The target was Msm_0894, a UPF0146 family protein from Methanobrevibacter. Its site was made mostly of loops, with a little helix and strand, and mixed positively charged side chains with aromatic and other nonpolar ones.

Target sequence: MWDDFAEFILTQATENPTRIVEIAVGKFDGVYQYLKRNENIEIIKTDILPNDDEVIKDDITNPNLELYENADIIYSIRPPSELQPHIERLSRKVDGTFIIKPLCNEDLNISSHKVKLKNYKKASFYIL

The starting design was a helical minibinder of 71 residues: QQQQRRLSPDQIDEIVEDLADLMKEEFGDNPDYDFLRRILRRILYKKGNRYEYFDYLYNRIRDRYEEYRQQ

Here is the predicted structure of the unmutated complex.
């Protein structure tokens, strides 16, 4: 499942370099490591409570837009329900492709009609 | 009267894999099975109160998680 999700993100990585941001970073970093191995990928991670030196502190409820303005792809894995509306608001402020993979593919806490469920091999996720 | 949807085999496998992975990430070798019960109930509630699947899914998730631990 996780390799399929990371592979889908790579299919969207059409720029050279492609700039990617992972937001609301948890303990799992398998997708980040998969993407980072690719030479044409520039990737950063953000979270309000960073768990290591590689994670940039940022509060998505009041984001530093400079972190996201030039990102081609922004993705989040298992974001807490209360952060999901803020991710959606950010998606209206910047041009990148927003991808959310919620726990157990549950419905997003987002009222927009533009959210689309996508299936790629064994991975299911939403594109804003 | 509400008709609840059945979970497909693929949906079941996704829940099992994702929650077993979450258990490994959060607890490693020291599982909190009360946490698993709480989060599984929440997931099934959000999927239309599919509590008929609870015992089956709980056992599948626990067995999958225990499989990861015993590497």
């Amino acid at each position: 499942m996780w390799d399929d999700f990371a592979e889908f993100i790579l299919t969207q990585a059409t720029e050279n370099p492609t700039r990617i941001v992972e937001i609301a970073v948890g303990k799992f970093d398998g997708v980040y490591q998969y993407l980072k191995r690719n030479e044409n990928i520039e990737i950063i991670k953000t979270d309000i409570l960073p768990n290591d030196d590689e994670v940039i502190k940022d509060d998505i409820t009041n984001p530093n837009l400079e972190l996201y303005e030039n990102a081609d792809i922004i993705y989040s894995i298992r974001p807490p329900s209360e952060l999901q509306p803020h991710i959606e608001r950010l998606s209206r402020k910047v041009d990148g492709t927003f991808i959310i993979k919620p726990l157990c593919n549950e419905d997003l806490n987002i009222s927009s009609h533009k959210v689309k469920l996508k299936n790629y091999k064994k991975a299911s996720f939403y594109i804003l | 009267q509400q008709q609840q949807r059945r979970l497909s085999p693929d949906q079941i496998d996704e829940i099992v894999e994702d929650l077993a992975d979450l258990m490994k990430e959060e607890f490693g070798d020291n599982p909190d099975y009360d946490f698993l019960r709480r989060i599984l109930r929440r997931i099934l509630y959000k999927k239309g109160n599919r509590y008929e699947y609870f015992d089956y899914l709980y056992n599948r998730i626990r067995d999958r998680y225990e499989e990861y631990r015993q590497q």

All structures here were predictions, and every binding outcome was computed from their interfaces rather than measured. Each round was compared with the incumbent, the best design up to that point.

Round 1 tried D18W in the binder's first helix, and predicted binding was weaker. Neither the starting design nor this variant could be placed reliably on the target, so no contacts explained the cost of trading a small acid for a bulky aromatic.

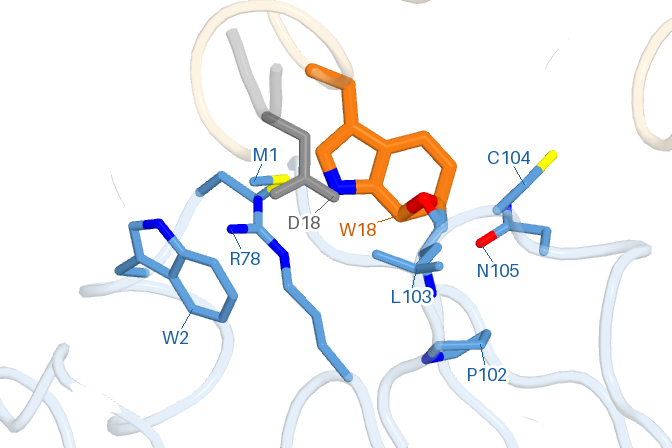
D18W near target Trp2, Arg78 and Cys104, with the old side chain in gray, the new one in orange and target residues in blue. Only one of the repeated predictions is pictured each time, with dashes for its possible hydrogen bonds; the discussion ignores those that don't recur across predictions.

In round 2, L22E sent computed binding down. The swap put a charge in place of a hydrophobic side chain on the first helix. That may have cost some packing, but the binder's placement was too uncertain to tell.

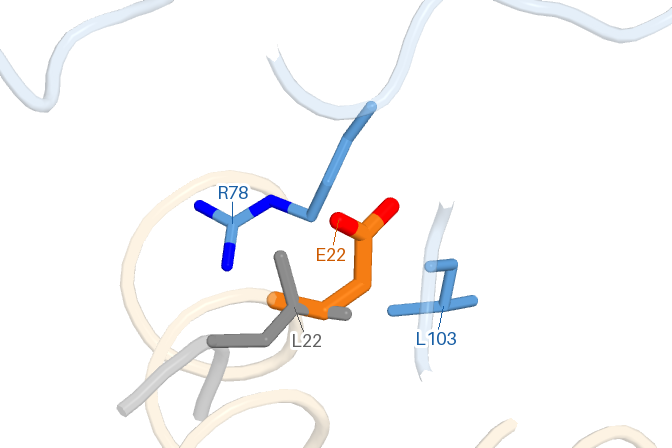
L22E beside target Arg78 and Leu103.

Round 3 paired E14S with D21N, and predicted binding was essentially unchanged. Turning these two first-helix acids into neutral polar residues still left the binder without a well-defined position.

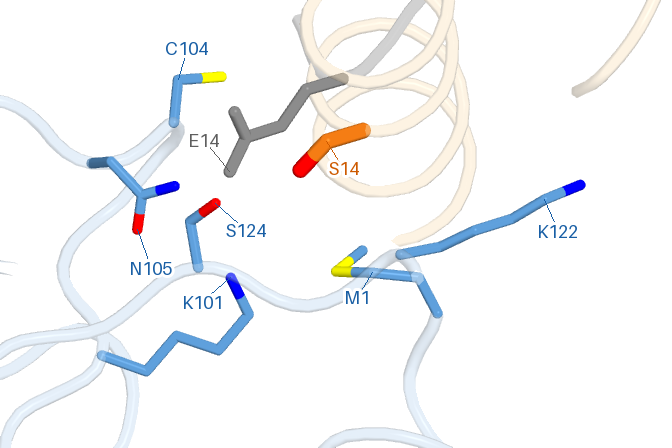
E14S with target Met1, Lys101, Cys104 and Ser124.

E25D, in round 4, also left computed binding about level. The shorter acid did have identifiable contacts, resting against target Phe28 and forming a salt bridge with target Arg78. They brought no overall gain, and the swap was not kept.

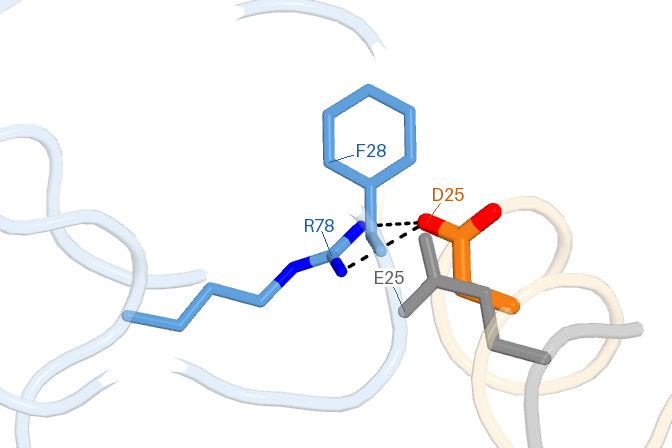
E25D next to target Phe28 and Arg78.

Round 5 combined E14Q and E25Y, with no real change in predicted binding. An amide and an aromatic ring replaced two acids, but no dependable binding geometry emerged.

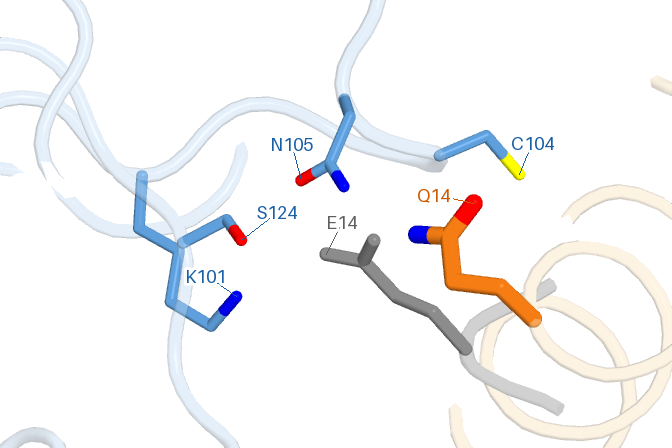
E14Q among target Lys101, Cys104, Asn105 and Ser124.

Round 6 tested L22Y, which was expected neither to help nor to hurt. Contacts were again unresolved. Set beside the glutamate result, this suggested that binder position 22 accepted a large, mostly nonpolar ring more readily than a negative charge.

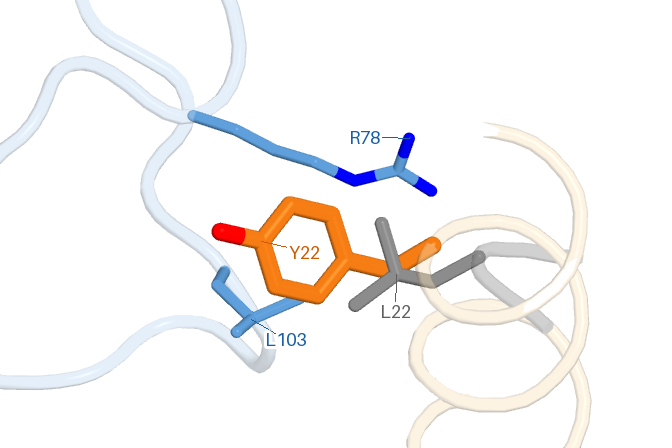
L22Y alongside target Arg78 and Leu103.

With E17V and E25A in round 7, computed binding stayed about the same. Two first-helix glutamates became small nonpolar residues, and the binder's placement remained unclear.

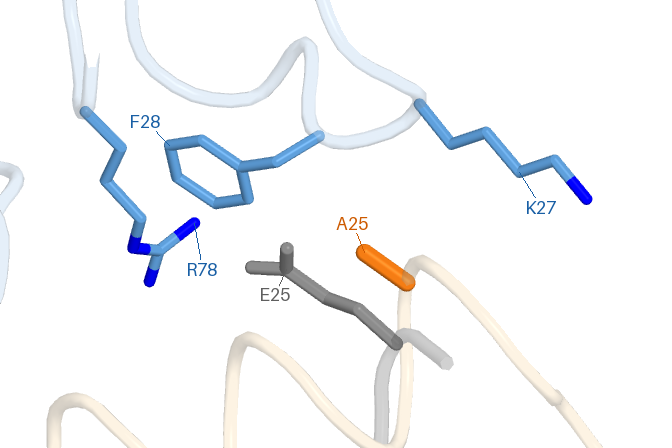
E25A near target Lys27, Phe28 and Arg78.

Round 8 brought L22Q and E26Y, a pair predicted to diminish binding. There were no reliable contacts to compare. The result fitted a preference for nonpolar bulk at binder position 22, although Tyr26 could also have been responsible. The starting design remained the incumbent.

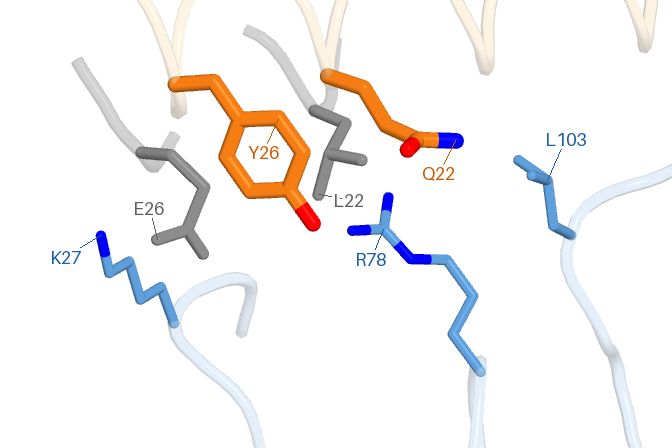
L22Q and E26Y with target Lys27, Arg78 and Leu103.

Round 9 tried D21S, and predicted binding was stronger. The binder now took a defined position, in which Ser21 on its first helix hydrogen-bonded to target Trp2 and Arg78. An aspartate might look like the natural partner for arginine, but a small hydroxyl probably fitted better between these two large side chains. That would also agree with the lack of gain from asparagine in the round 3 pair. This design became the incumbent.

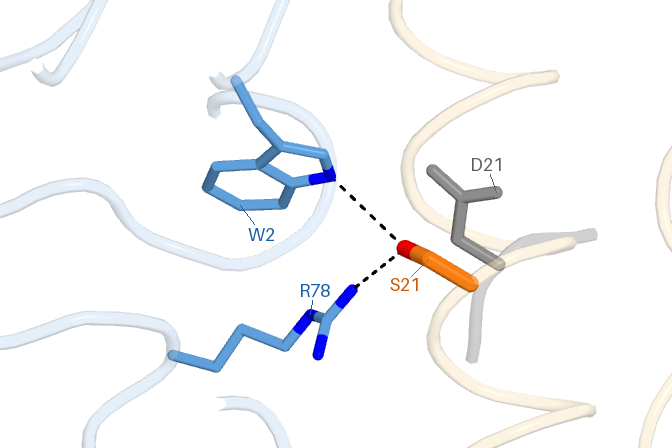
D21S beside target Trp2 and Arg78.

In round 10, K24L and E25D together sent computed binding sharply up. Binder Lys24 had made no consistent contact, whereas Leu24 lay against target Lys27 and Phe28. Leucine suits an aromatic ring and the hydrocarbon stem of a lysine, and removing a positive charge there may have eased repulsion. Binder Asp25 kept the glutamate's hydrogen bonds to the backbone of target Lys27 and Phe28 and its salt bridge to Arg78, while its packing shifted to Gly26.

Elsewhere, binder Asp10, Asp13 and Glu17 gained contacts with target Lys122, Met1 and Trp2, respectively, and some packing against target Leu103, Cys104 and Ser124 was lost. E25D alone had been neutral, which hinted at a role for the leucine, but that test had lacked Ser21, so the credit stayed with the pair. Both swaps were carried forward.

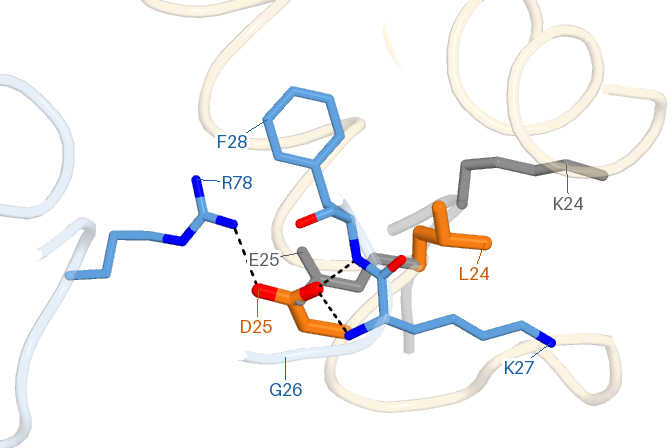
K24L and E25D with target Gly26, Lys27, Phe28 and Arg78.

Round 11 made the swap Y68E in the third helix, and predicted binding was much weaker. Binder Tyr68 had leaned on target Phe28, while the glutamate found no lasting partner. Binder Glu17 also lost its packing against target Trp2, and Ser21 lost its hydrogen bond to that residue. A new salt bridge from binder Asp13 to target Lys122 did not compensate. The tyrosine ring probably helped cover Phe28 and steady the first helix on the site.

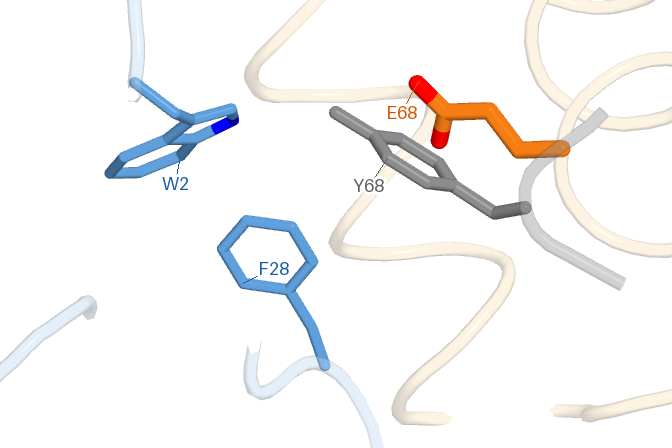
Y68E near target Trp2 and Phe28.

E14R and D25G, in round 12, were expected to hurt binding badly. In the incumbent, Glu14 had touched target Met1, formed a salt bridge with Lys101 and hydrogen-bonded to the Ser124 backbone, while binder Asp25 had held the target's Gly26 to Phe28 loop and Arg78. The variant could no longer be placed with confidence. Arginine may have been repelled by Lys101, and glycine both removed a carboxylate and could have loosened the helix, but the two effects could not be separated.

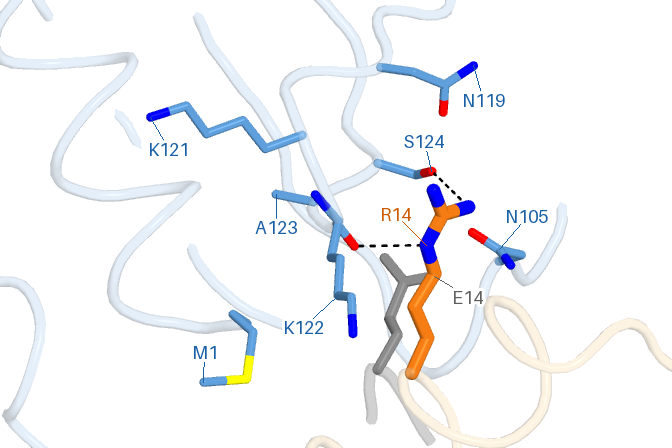
E14R among target Met1, Asn105, Lys122 and Ser124.

Round 13 tested L24W, and computed binding went down. The tryptophan met target Lys27 and Phe28, just as the leucine had. Binder Asp13 traded its hydrogen bond to the target Met1 backbone for a salt bridge with Lys122, and binder Ile15 and Ile43 gained packing against target Cys104 and Leu103. These contacts did not readily explain the decline, though the larger ring may have nudged the helix into a poorer fit. Leu24 stayed.

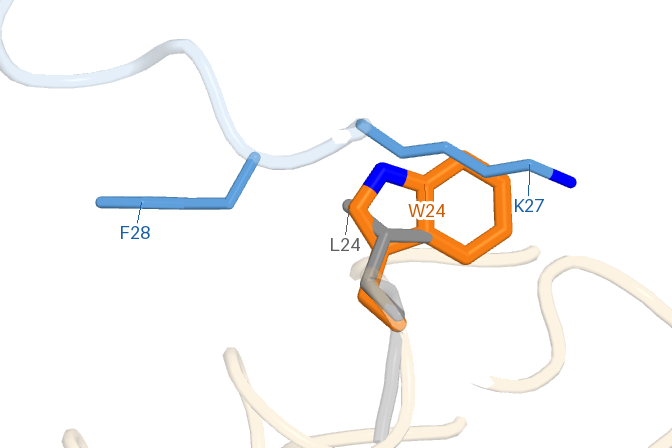
L24W next to target Lys27 and Phe28.

Round 14 combined E14F with I43Y, and the pair was predicted to boost binding. Binder Phe14 gave up the glutamate's salt bridge and hydrogen bond, but nestled among target Met1, Lys101, Cys104, Asn105 and Ser124. Binder Asp18 took over the salt bridge to target Lys101 while losing its packing against Leu103 and Cys104.

On the binder's second helix, Tyr43 touched target Cys104 as the isoleucine had. Binder Lys47 gained a hydrogen bond to target Asn105, and binder Lys46 lost its salt bridge to target Glu106. Broader packing by the phenyl ring, with Lys101 still paired to an acid, was a plausible explanation, although neither swap was tested alone. Both entered the incumbent.

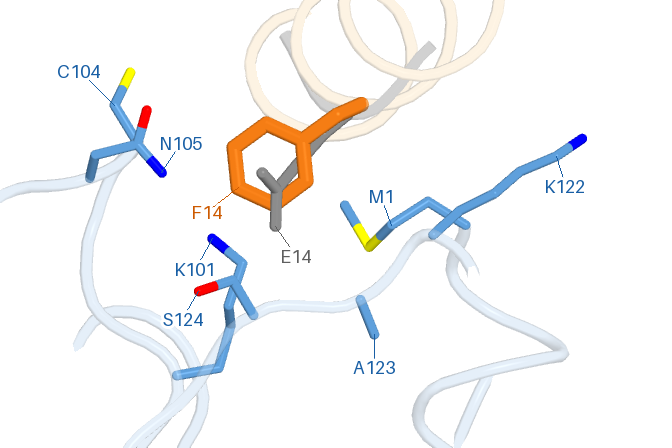
E14F with target Met1, Lys101, Cys104, Asn105 and Ser124.

With S21E and K47Y in round 15, computed binding fell steeply. Binder Ser21 had hydrogen-bonded to target Trp2 and Arg78 and sat close against Trp2 and Phe28, and binder Lys47 had bonded to target Asn105. After the swaps, the binder had no reliable placement. Crowding by glutamate would fit the earlier advantage of serine over aspartate, but the change at position 47 may have contributed too.

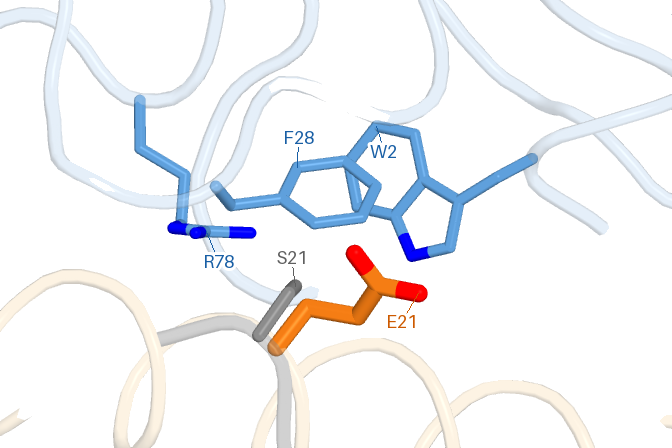
S21E beside target Trp2, Phe28 and Arg78.

Round 16 revisited L22Y on the current incumbent, and predicted binding held about steady. Binder Leu22 had rested against target Arg78, and the tyrosine reached Leu103 as well. Binder Leu19 picked up packing against target Cys104, while binder Lys47 lost its hydrogen bond to target Asn105. The gains and the loss may have offset each other, and the swap was not kept.

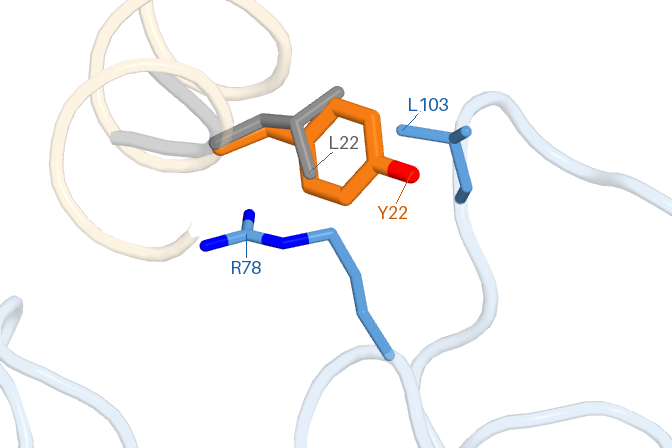
L22Y near target Arg78 and Leu103.

The best design overall came from round 14 and carried E14F, D21S, K24L, E25D and I43Y. Its predicted binding was far stronger than that of the starting design, and its interface was modelled with confidence.

Final sequence: QQQQRRLSPDQIDFIVEDLASLMLDEFGDNPDYDFLRRILRRYLYKKGNRYEYFDYLYNRIRDRYEEYRQQ

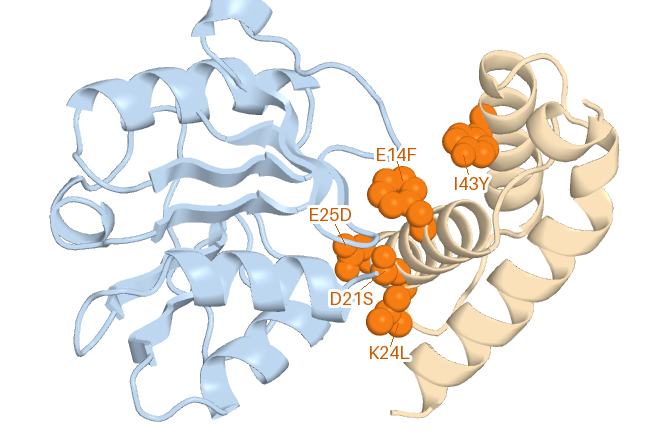
The whole final complex, with the target in pale blue, the binder in pale orange and side chains that differ from the start as orange spheres.

For this target, the predictions favored a binder whose first helix carried most of the interface. At its center they favored a small hydroxyl side chain, Ser21, against target Trp2 and Arg78. Acids flanked it, with Asp18 pairing with target Arg78 and Lys101, and Asp25 engaging Arg78 and the backbone of Lys27 and Phe28. Binder Asp10, Asp13 and Glu17 extended the interface across target Lys122, Met1 and Trp2.

Around that polar center, the predictions favored nonpolar cover: a medium-sized Leu24 and an aromatic Tyr68 against target Phe28, and the jointly introduced Phe14 and Tyr43 near target Cys104. Binder position 22 accepted leucine or tyrosine. The single swaps to avoid were tryptophan at 18 or 24 and glutamate at 22 or 68. The predictions also went against glutamine at 22 with tyrosine at 26, and strongly against arginine at 14 with glycine at 25, or glutamate at 21 with tyrosine at 47.